# Side-chain chemistry at the surface of a Proteocatella DUF177 protein

Acidic groups, exposed tyrosine rings and aliphatic side chains lie close together at this site on a DUF177 domain-containing protein from Proteocatella. A helical minibinder must cover the nonpolar surface while compensating the polar groups for any water it displaces. All structures here are computed, and every verdict on binding comes from a prediction rather than a measurement.

Target sequence: MNLSEILSGERSTLAVDVSFDKEQANNNEYGLRFSSPVVLNGIIVKTDDQLVLNAKLSASVIGQCARCLDDVDVSVSEDIIVYLVSGDEIFLEEHDTYVISENHVDLMDLCFIEILNQIPYKLLCKEDCLGMCPVCGSNFNKVQCKCSMSDENIDARFDKLKEMIK

Starting binder: GYMRRESLKLIDELEKRGFPRVAETMRRYLEKAKTEEQLDAVLHVLGIMSKTDSEKVLEAYARKVRKFLENN

This is the structural model for those sequences.
């Protein structure tokens, strides 16, 4: 999106109404899997020396459960406020920022970063997910595995593994 | 303990791979992490970071950790 007119002061606001279809959105560097278009609707406002995007962001994303690895649907529908800053400006640490290049903002990339921030770092299919068998990988929410247990070596290795993951 | 040691190893690997700015940022976040949940988030994200050489993606994940620490 071109920002020349709002940066020059020829206008104080700029409407943002964009949609990136699922095929386009799934071509990203962040490993995000979309099951819907990415929609951003709002306004960029210049006040004093600041450019601020105030918008509604919506998308549907498919993640993986951290314990059982099943697909989990994540619906993002959020009001966002993002400060658009140049590459030579210091980040506003108390605010969400996006670094713009010259007089352009990559709205699609901005959406990806904001969506990434909205997804929990440890996504679960349900709060009481039972996880998976460390031996065969069976999803304990669906089946009971019959892997035989030797308690000497497996217990010691499981204790270390449990410390590494939740 | 264990989570701090593993996190420091992954941060050192980031620096050796050519991402000293991200490594320094994550080192600061590791030092700020106080709870087991915060340490788990740092270690989890460092694991994701080990799978990519895109500095843009690394910076996005570092920001995600910062926001988690600010909100928890």
């Amino acid at each position: 999106m071109n920002l020349s007119e709002i940066l020059s002061g020829e206008r104080s606001t700029l409407a943002v109404d964009v949609s990136f279809d699922k095929e386009q959105a799934n071509n990203n560097e962040y490993g995000l899997r979309f099951s819907s278009p990415v929609v951003l609707n709002g306004i960029i406002v210049k006040t004093d020396d600041q450019l601020v995007l105030n918008a509604k962001l919506s998308a549907s994303v498919i993640g993986q459960c951290a314990r059982c690895l099943d697909d989990v649907d994540v619906s993002v529908s959020e009001d966002i406020i993002v400060y658009l800053v140049s590459g030579d400006e210091i980040f506003l640490e108390e605010h969400d920022t996006y670094v713009i290049s010259e007089n352009h903002v990559d709205l699609m990339d901005l959406c990806f970063i904001e969506i990434l921030n909205q997804i929990p770092y440890k996504l679960l299919c349900k709060e009481d997910c039972l996880g998976m068998c460390p031996v065969c990988g069976s999803n304990f929410n669906k089946v009971q595995c019959k892997c035989s247990m030797s308690d000497e070596n497996i217990d010691a290795r499981f204790d270390k593994l449990k410390e590494m993951i939740k | 303990g264990y989570m701090r040691r593993e996190s420091l190893k992954l941060i050192d690997e980031l620096e050796k791979r050519g991402f000293p700015r991200v490594a320094e940022t994550m080192r600061r976040y590791l030092e700020k992490a106080k709870t087991e949940e915060q340490l788990d988030a740092v270690l989890h994200v460092l694991g994701i970071m080990s799978k990519t050489d895109s500095e843009k993606v690394l910076e996005a994940y570092a920001r995600k950790v910062r926001k988690f620490l600010e909100n928890n």

In the starting model, binder helix 3 meets target Tyr121 and Lys122, while helix 4 runs from target Glu29 and Tyr30 past Leu116 to Asp96. Each candidate is built from, and compared with, the best design so far. Mutations always refer to the binder and are carried forward only where stated.

## Helix 4 and its neighbours

In the Ala62Val and Glu70Arg variant, the predicted interaction with the target is preserved. Neither residue at 62 makes steady contact. Further along helix 4, Glu70 only grazes target Glu93, whereas arginine hydrogen-bonds to the backbone of Glu93 and Glu94 and rests against the latter, without evident net gain.

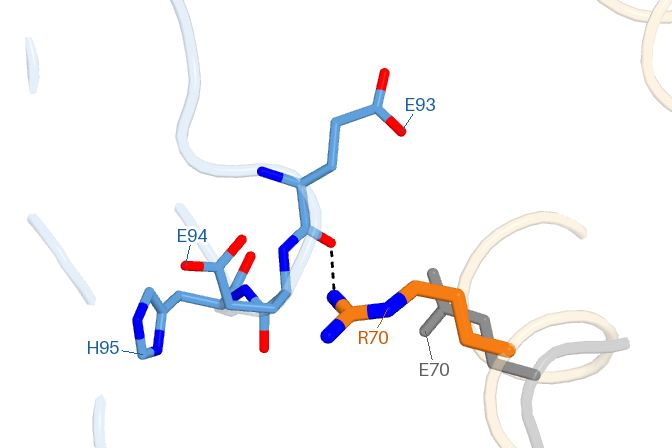
Glu70Arg beside target Glu93, Glu94 and His95, with the old side chain gray, the new one orange and target residues blue. Throughout, dashed lines are the polar contacts of just the one model drawn; the discussion ignores those that don't recur across predictions.

For this binder, Lys56Ser is predicted to hinder binding. The helix 4 lysine forms salt bridges with target Glu29 and Asp109, while serine merely brushes Glu29 and Tyr30. A short, neutral side chain probably leaves this acidic patch without a partner.

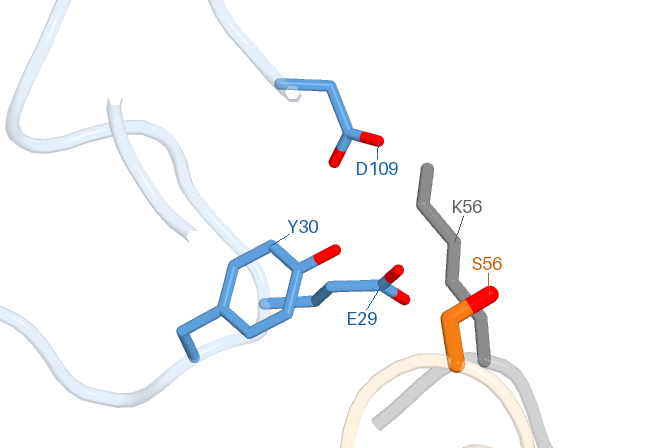
Lys56Ser with target Glu29, Tyr30 and Asp109.

The Tyr2Phe and Ala60Met variant will presumably bind on par with the best design so far. Position 2, in helix 1, has no steady contact either way. In helix 4, Ala60 sits against target Tyr30, but methionine lies on Ile113, Leu116 and Asn117. The binder shifts, giving up contacts with target Glu29 and gaining others at Glu93, Tyr121 and Lys122, which may offset the loss.

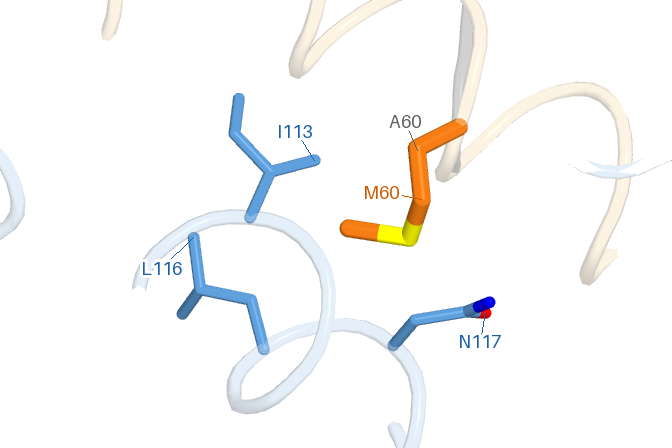
Ala60Met with target Ile113, Leu116 and Asn117, the old binder superimposed on the new pose.

## Positions facing the target's tyrosines

What Ala41Glu produces is much weaker predicted binding. The helix 3 alanine rests on target Tyr121, and with glutamate the binder cannot be placed reliably. A carboxylate against an aromatic ring plausibly loses hydration and gains little in return.

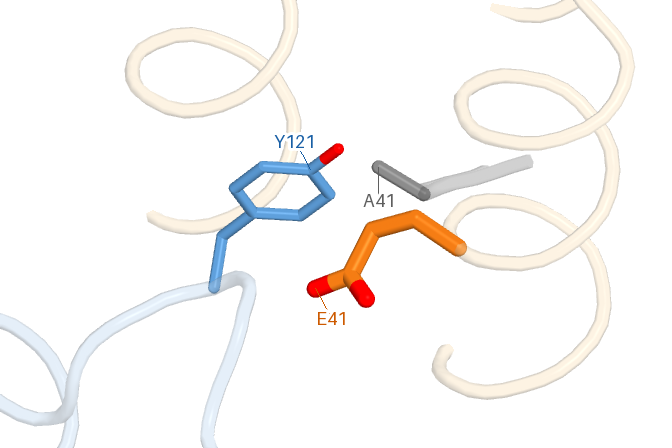
Ala41Glu with target Tyr121.

With Ser54Tyr and Arg63Asn, the computed interaction is weakened. Loop residue 54 trades a hydrogen bond to target Glu29 for packing on Glu29 and Tyr30 and a hydrogen bond to Tyr30. In helix 4, Arg63 bonds to the backbone of target Thr97, whereas asparagine only skims Leu92 and Glu93. The pose also shifts, breaking the bridge from binder Lys56 to target Glu29, so the cause is hard to assign.

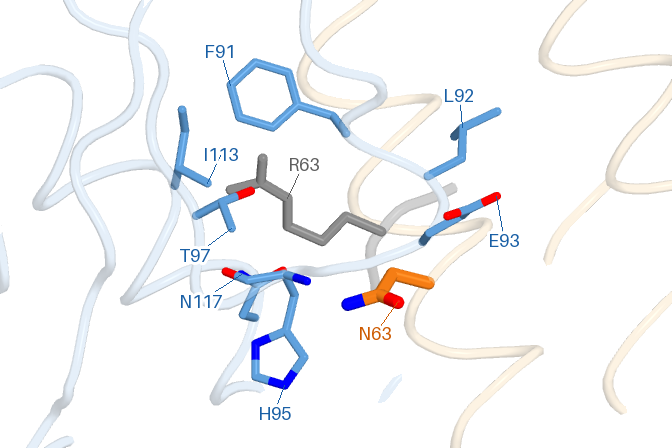
Arg63Asn with target Phe91, Leu92, Glu93, His95, Thr97, Ile113 and Asn117.

Together, Ala41Met and Glu70Arg are predicted to help binding, and both are carried forward. Methionine, like alanine, lies on target Tyr121, but offers a larger, flexible nonpolar surface. Arg70 only grazes target Glu93 and Glu94 here. Since Glu70Arg brought no gain alongside Ala62Val, methionine is the likelier contributor, although it is never tested alone.

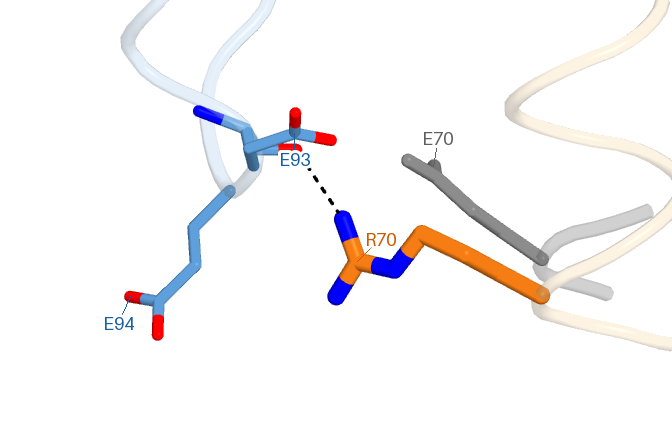
Glu70Arg with target Glu93 and Glu94.

## Helix 2, helix 3 and the following loop

The Arg21Phe variant is expected to bind about as well as the best design so far. The helix 2 arginine pairs with target Asp88, and phenylalanine finds no steady partner. This salt bridge appears dispensable, perhaps because water competes for it.

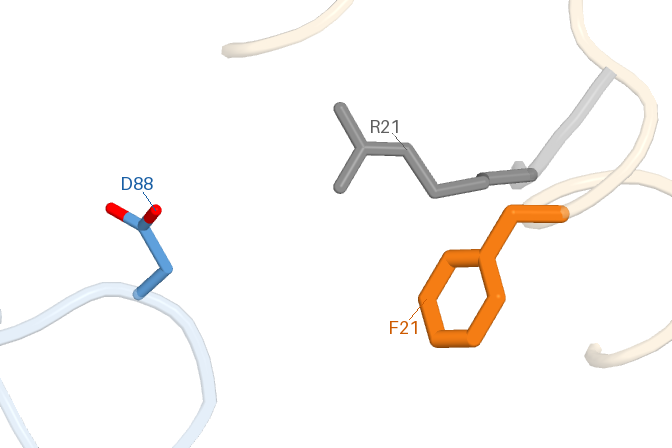
Arg21Phe with target Asp88.

Met41Glu and His44Arg produce far weaker predicted binding. Glutamate still lies on target Tyr121, again setting a charge against the ring. His44, a turn along helix 3, packs on that tyrosine and hydrogen-bonds to its backbone, while arginine makes no lasting contact. Both mutations may contribute.

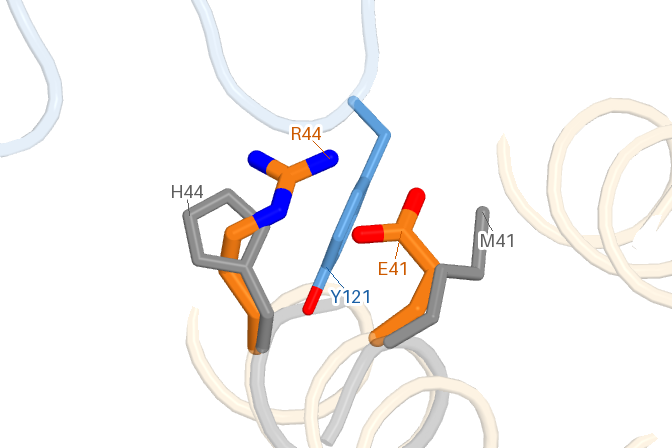
Met41Glu and His44Arg with target Tyr121.

In the Ser54Tyr and Val57Ala variant, the modelled interaction is preserved. Tyr54 replaces serine's hydrogen bond with packing on target Glu29 and Tyr30, while the smaller residue at 57, in helix 4, retains only Tyr30 of that pair. Binder Lys56 loses its bridge to target Glu29 but settles against Tyr30. The added ring may compensate for the trimmed valine.

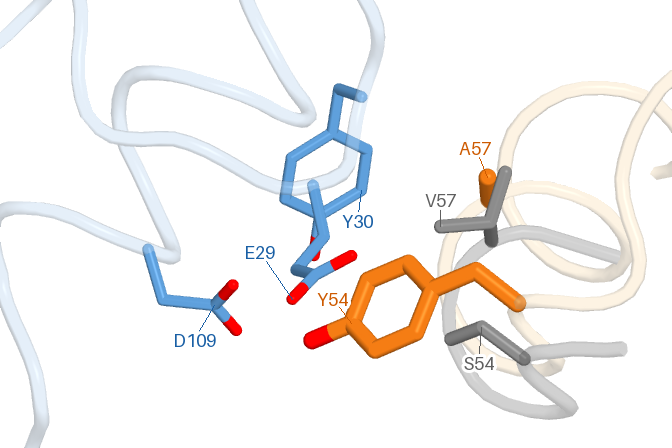
Ser54Tyr and Val57Ala with target Glu29, Tyr30 and Asp109.

## Along helix 4

Lys67Arg is predicted to help binding and is carried forward. Lysine forms a salt bridge with target Asp96. Arginine keeps it, adds another to Glu114, and lies against Asp96 and Asn117. Its broad guanidinium group, able to donate hydrogen bonds in several directions, seems well suited to spanning neighbouring carboxylates.

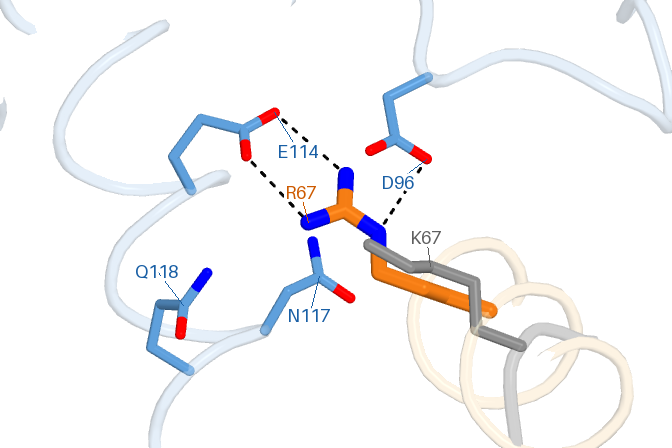
Lys67Arg with target Asp96, Glu114, Asn117 and Gln118.

The Arg63Val and Arg70Lys candidate will presumably match the best design so far in binding. Arg63 by now only skims target Thr97 to Val99 and Asn117, so valine, grazing Asn117, sacrifices little. Arg70 now bonds to the backbone of target Glu93 and pairs with Asp96; lysine instead bonds to the Glu94 backbone. Retaining the positive charge may suffice.

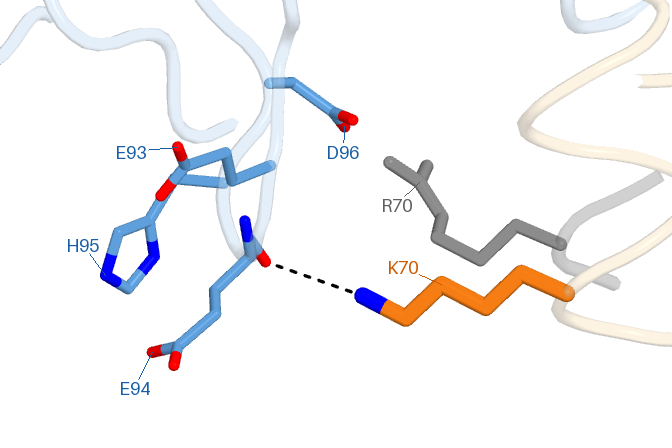
Arg70Lys with target Glu93, Glu94, His95 and Asp96.

What Asp40Glu and Ala60Met produce is much weaker predicted binding. In helix 3, Asp40 hydrogen-bonds to target Tyr121 and pairs with Lys122, while Ala60 rests on target Tyr30. The mutant has no dependable pose from which to read contacts. Methionine at 60 was tolerated earlier, which casts suspicion on the lengthened acid, but that was in a different background.

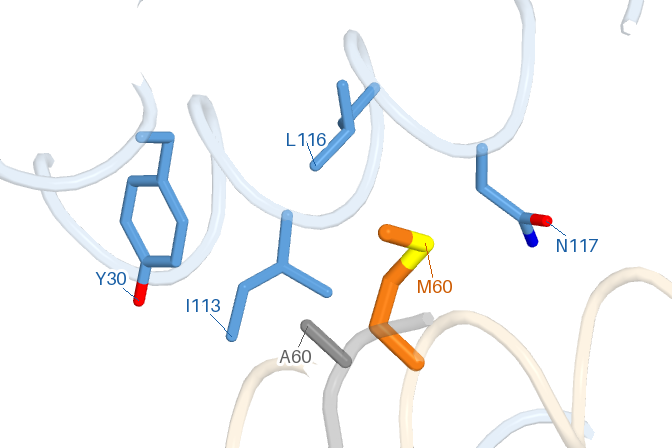
Ala60Met with target Tyr30, Ile113, Leu116 and Asn117.

With Ala60Asn and Arg70Asn, the computed interaction is greatly weakened. Asn60 hydrogen-bonds to target Tyr30 and touches Ile113, but the binder shifts and its Lys64 no longer packs on target Asn117. Asn70 loses arginine's links to target Glu93 and Asp96. Displacement at one position and lost charge at the other could both be responsible.

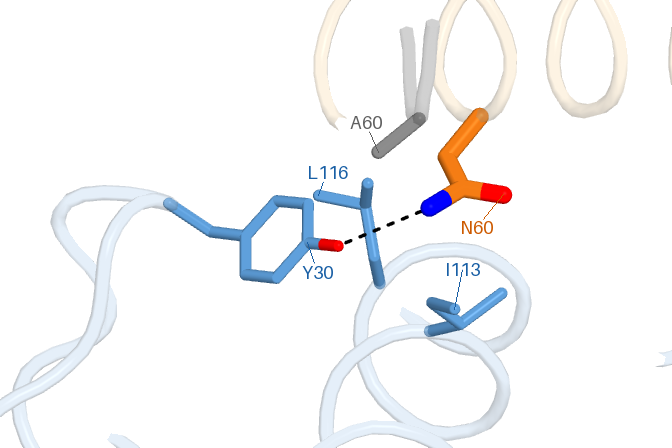
Ala60Asn with target Tyr30, Ile113 and Leu116.

For this binder, Glu59Lys is binding-neutral in the prediction. Neither side chain makes steady contact with the target. Added positive charge apparently does little without a partner in reach, even near an acidic surface.

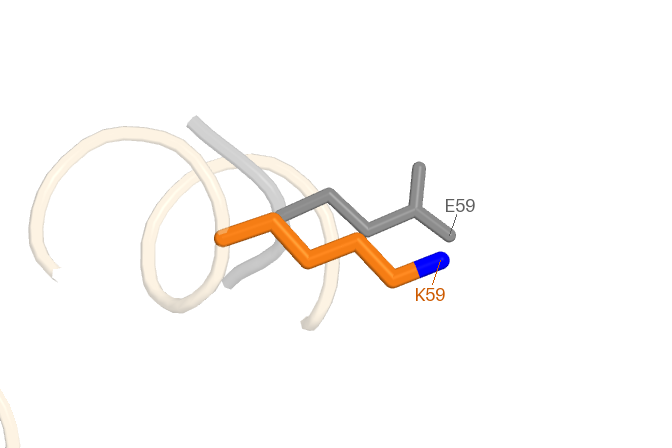
Glu59Lys, with no target residue close enough to be drawn.

## Contacts around target Tyr121 and Thr97

The Glu37Leu and Asp40Lys variant will presumably bind far more weakly than the best design so far. In helix 3, leucine packs on target Tyr121, which Glu37 only grazed. Lys40, however, forfeits aspartate's bonds to target Tyr121 and Lys122, and binder His44 loses its backbone hydrogen bond to the target. Reversing the charge beside Lys122 is the more plausible cause.

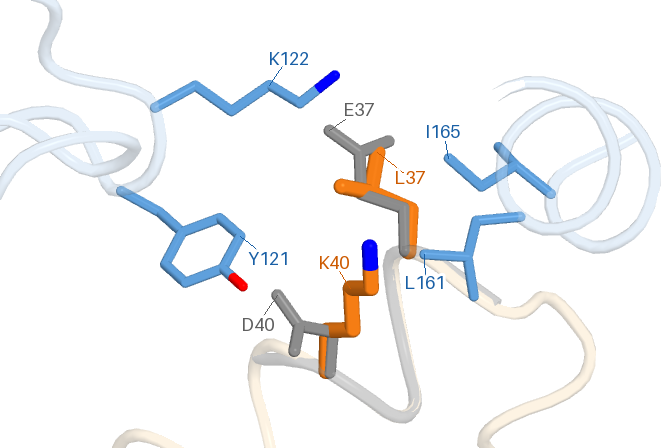
Asp40Lys and Glu37Leu with target Tyr121, Lys122, Leu161 and Ile165, the old binder superimposed on the new pose.

Lys32Leu and Lys64Ala produce much weaker predicted binding. Leucine in helix 2 abandons a salt bridge to target Glu93. In helix 4, Lys64 hydrogen-bonds to the backbone of target Leu116 and Ile119 and engages Asn117, whereas alanine scarcely reaches Asn117. Contacts made by binder His44 and Ala60 also lapse, suggesting that Lys64 steadies the wider interface, though its effect is not isolated.

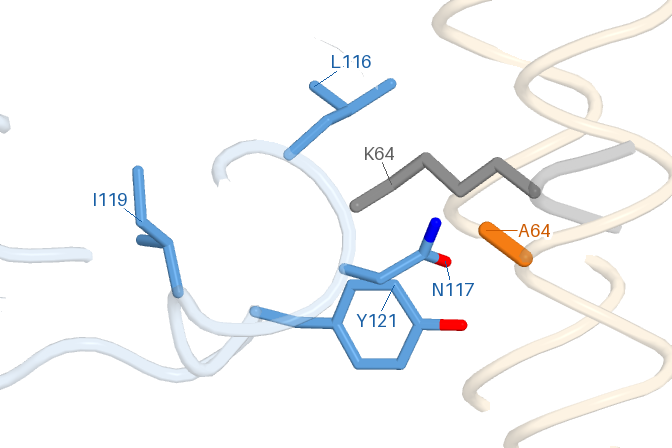
Lys64Ala with target Leu116, Asn117, Ile119 and Tyr121.

In the Thr25Glu and Arg63Lys variant, the predicted interaction is strengthened, and both mutations are carried forward. Position 25, in helix 2, makes no steady contact before or after. Lys63 restores the hydrogen bond to the backbone of target Thr97 that arginine made in the starting model but no longer holds. This may explain the gain, although an indirect effect of Glu25 remains possible.

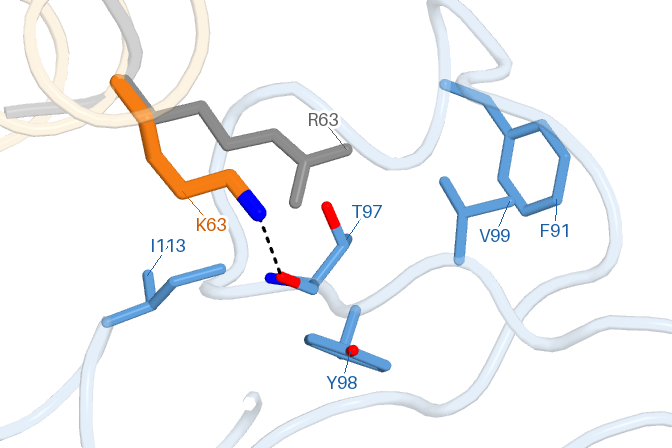
Arg63Lys with target Phe91, Thr97, Tyr98, Val99 and Ile113.

## The nonpolar contacts of helices 3 and 4

His44Trp and Ala60Met are predicted to hinder binding severely. Tryptophan spreads over target Tyr121, Lys122 and Lys166 but lacks histidine's backbone hydrogen bond. Methionine extends beyond target Tyr30 to Ile113 and Leu116, and the pose shifts. The added surface seemingly cannot make up for the altered fit.

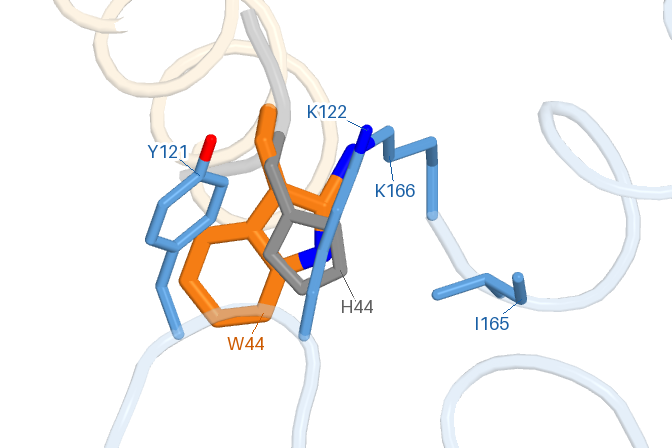
His44Trp with target Tyr121, Lys122, Ile165 and Lys166.

The Met41Ile and Ala60Phe candidate is expected to bind much more weakly than the best design so far. Isoleucine keeps contact with target Tyr121 and adds Lys122, while phenylalanine leaves Tyr30 for Ile113, Leu116 and Asn117. As the binder shifts, its Arg28 and Lys32 lose their bridges to target Glu93, and its Asp40 releases Tyr121. Bulk at 60 may drive the movement, though branching at 41 could contribute.

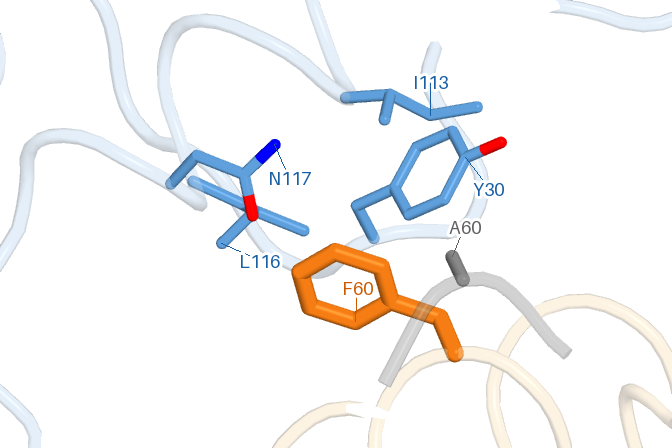
Ala60Phe with target Tyr30, Ile113, Leu116 and Asn117.

## What the target asks of a binder

The best design overall carries Thr25Glu, Ala41Met, Arg63Lys, Lys67Arg and Glu70Arg. Its interface is modelled with confidence, and it is predicted to bind far better than the starting binder.

Final binder: GYMRRESLKLIDELEKRGFPRVAEEMRRYLEKAKTEEQLDMVLHVLGIMSKTDSEKVLEAYAKKVRRFLRNN

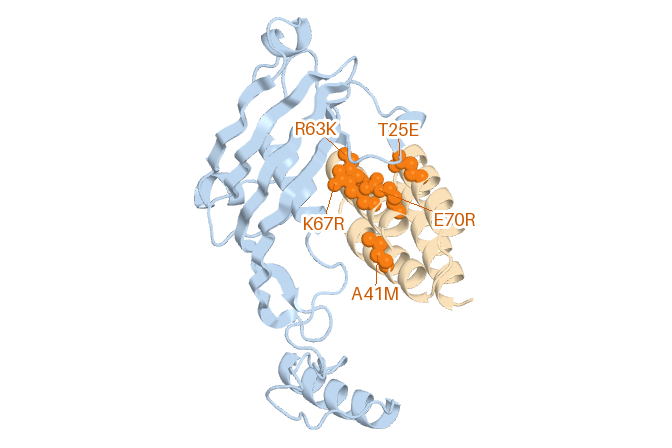
The final complex, with the target pale blue, the binder pale orange and side chains that differ from the start as orange spheres.

The predictions favor a binder that surrounds target Tyr121 with aspartate at 40, which also pairs with Lys122, methionine at 41 and histidine at 44. Binder Phe68 and Tyr61, never varied, cover target Tyr121 and Leu116. Near target Tyr30, alanine is the safest residue at 60: larger ones shift or unsettle the pose, and only one such candidate holds level.

Elsewhere, the models favor long, basic side chains with partners in reach. Binder Lys56 serves target Glu29 and Asp109, Arg67 spans Asp96 and Glu114, and arginine or lysine at 70 meets the stretch from Glu93 to Asp96. Lysines at 63 and 64 bond to the target backbone, while binder Arg28 and Lys32 pair with target Glu93.

The predictions argue most directly against glutamate at 41 and serine at 56. Paired mutations also caution against replacing Asp40, His44 or Lys64, and against pursuing extra packing at the expense of existing hydrogen bonds.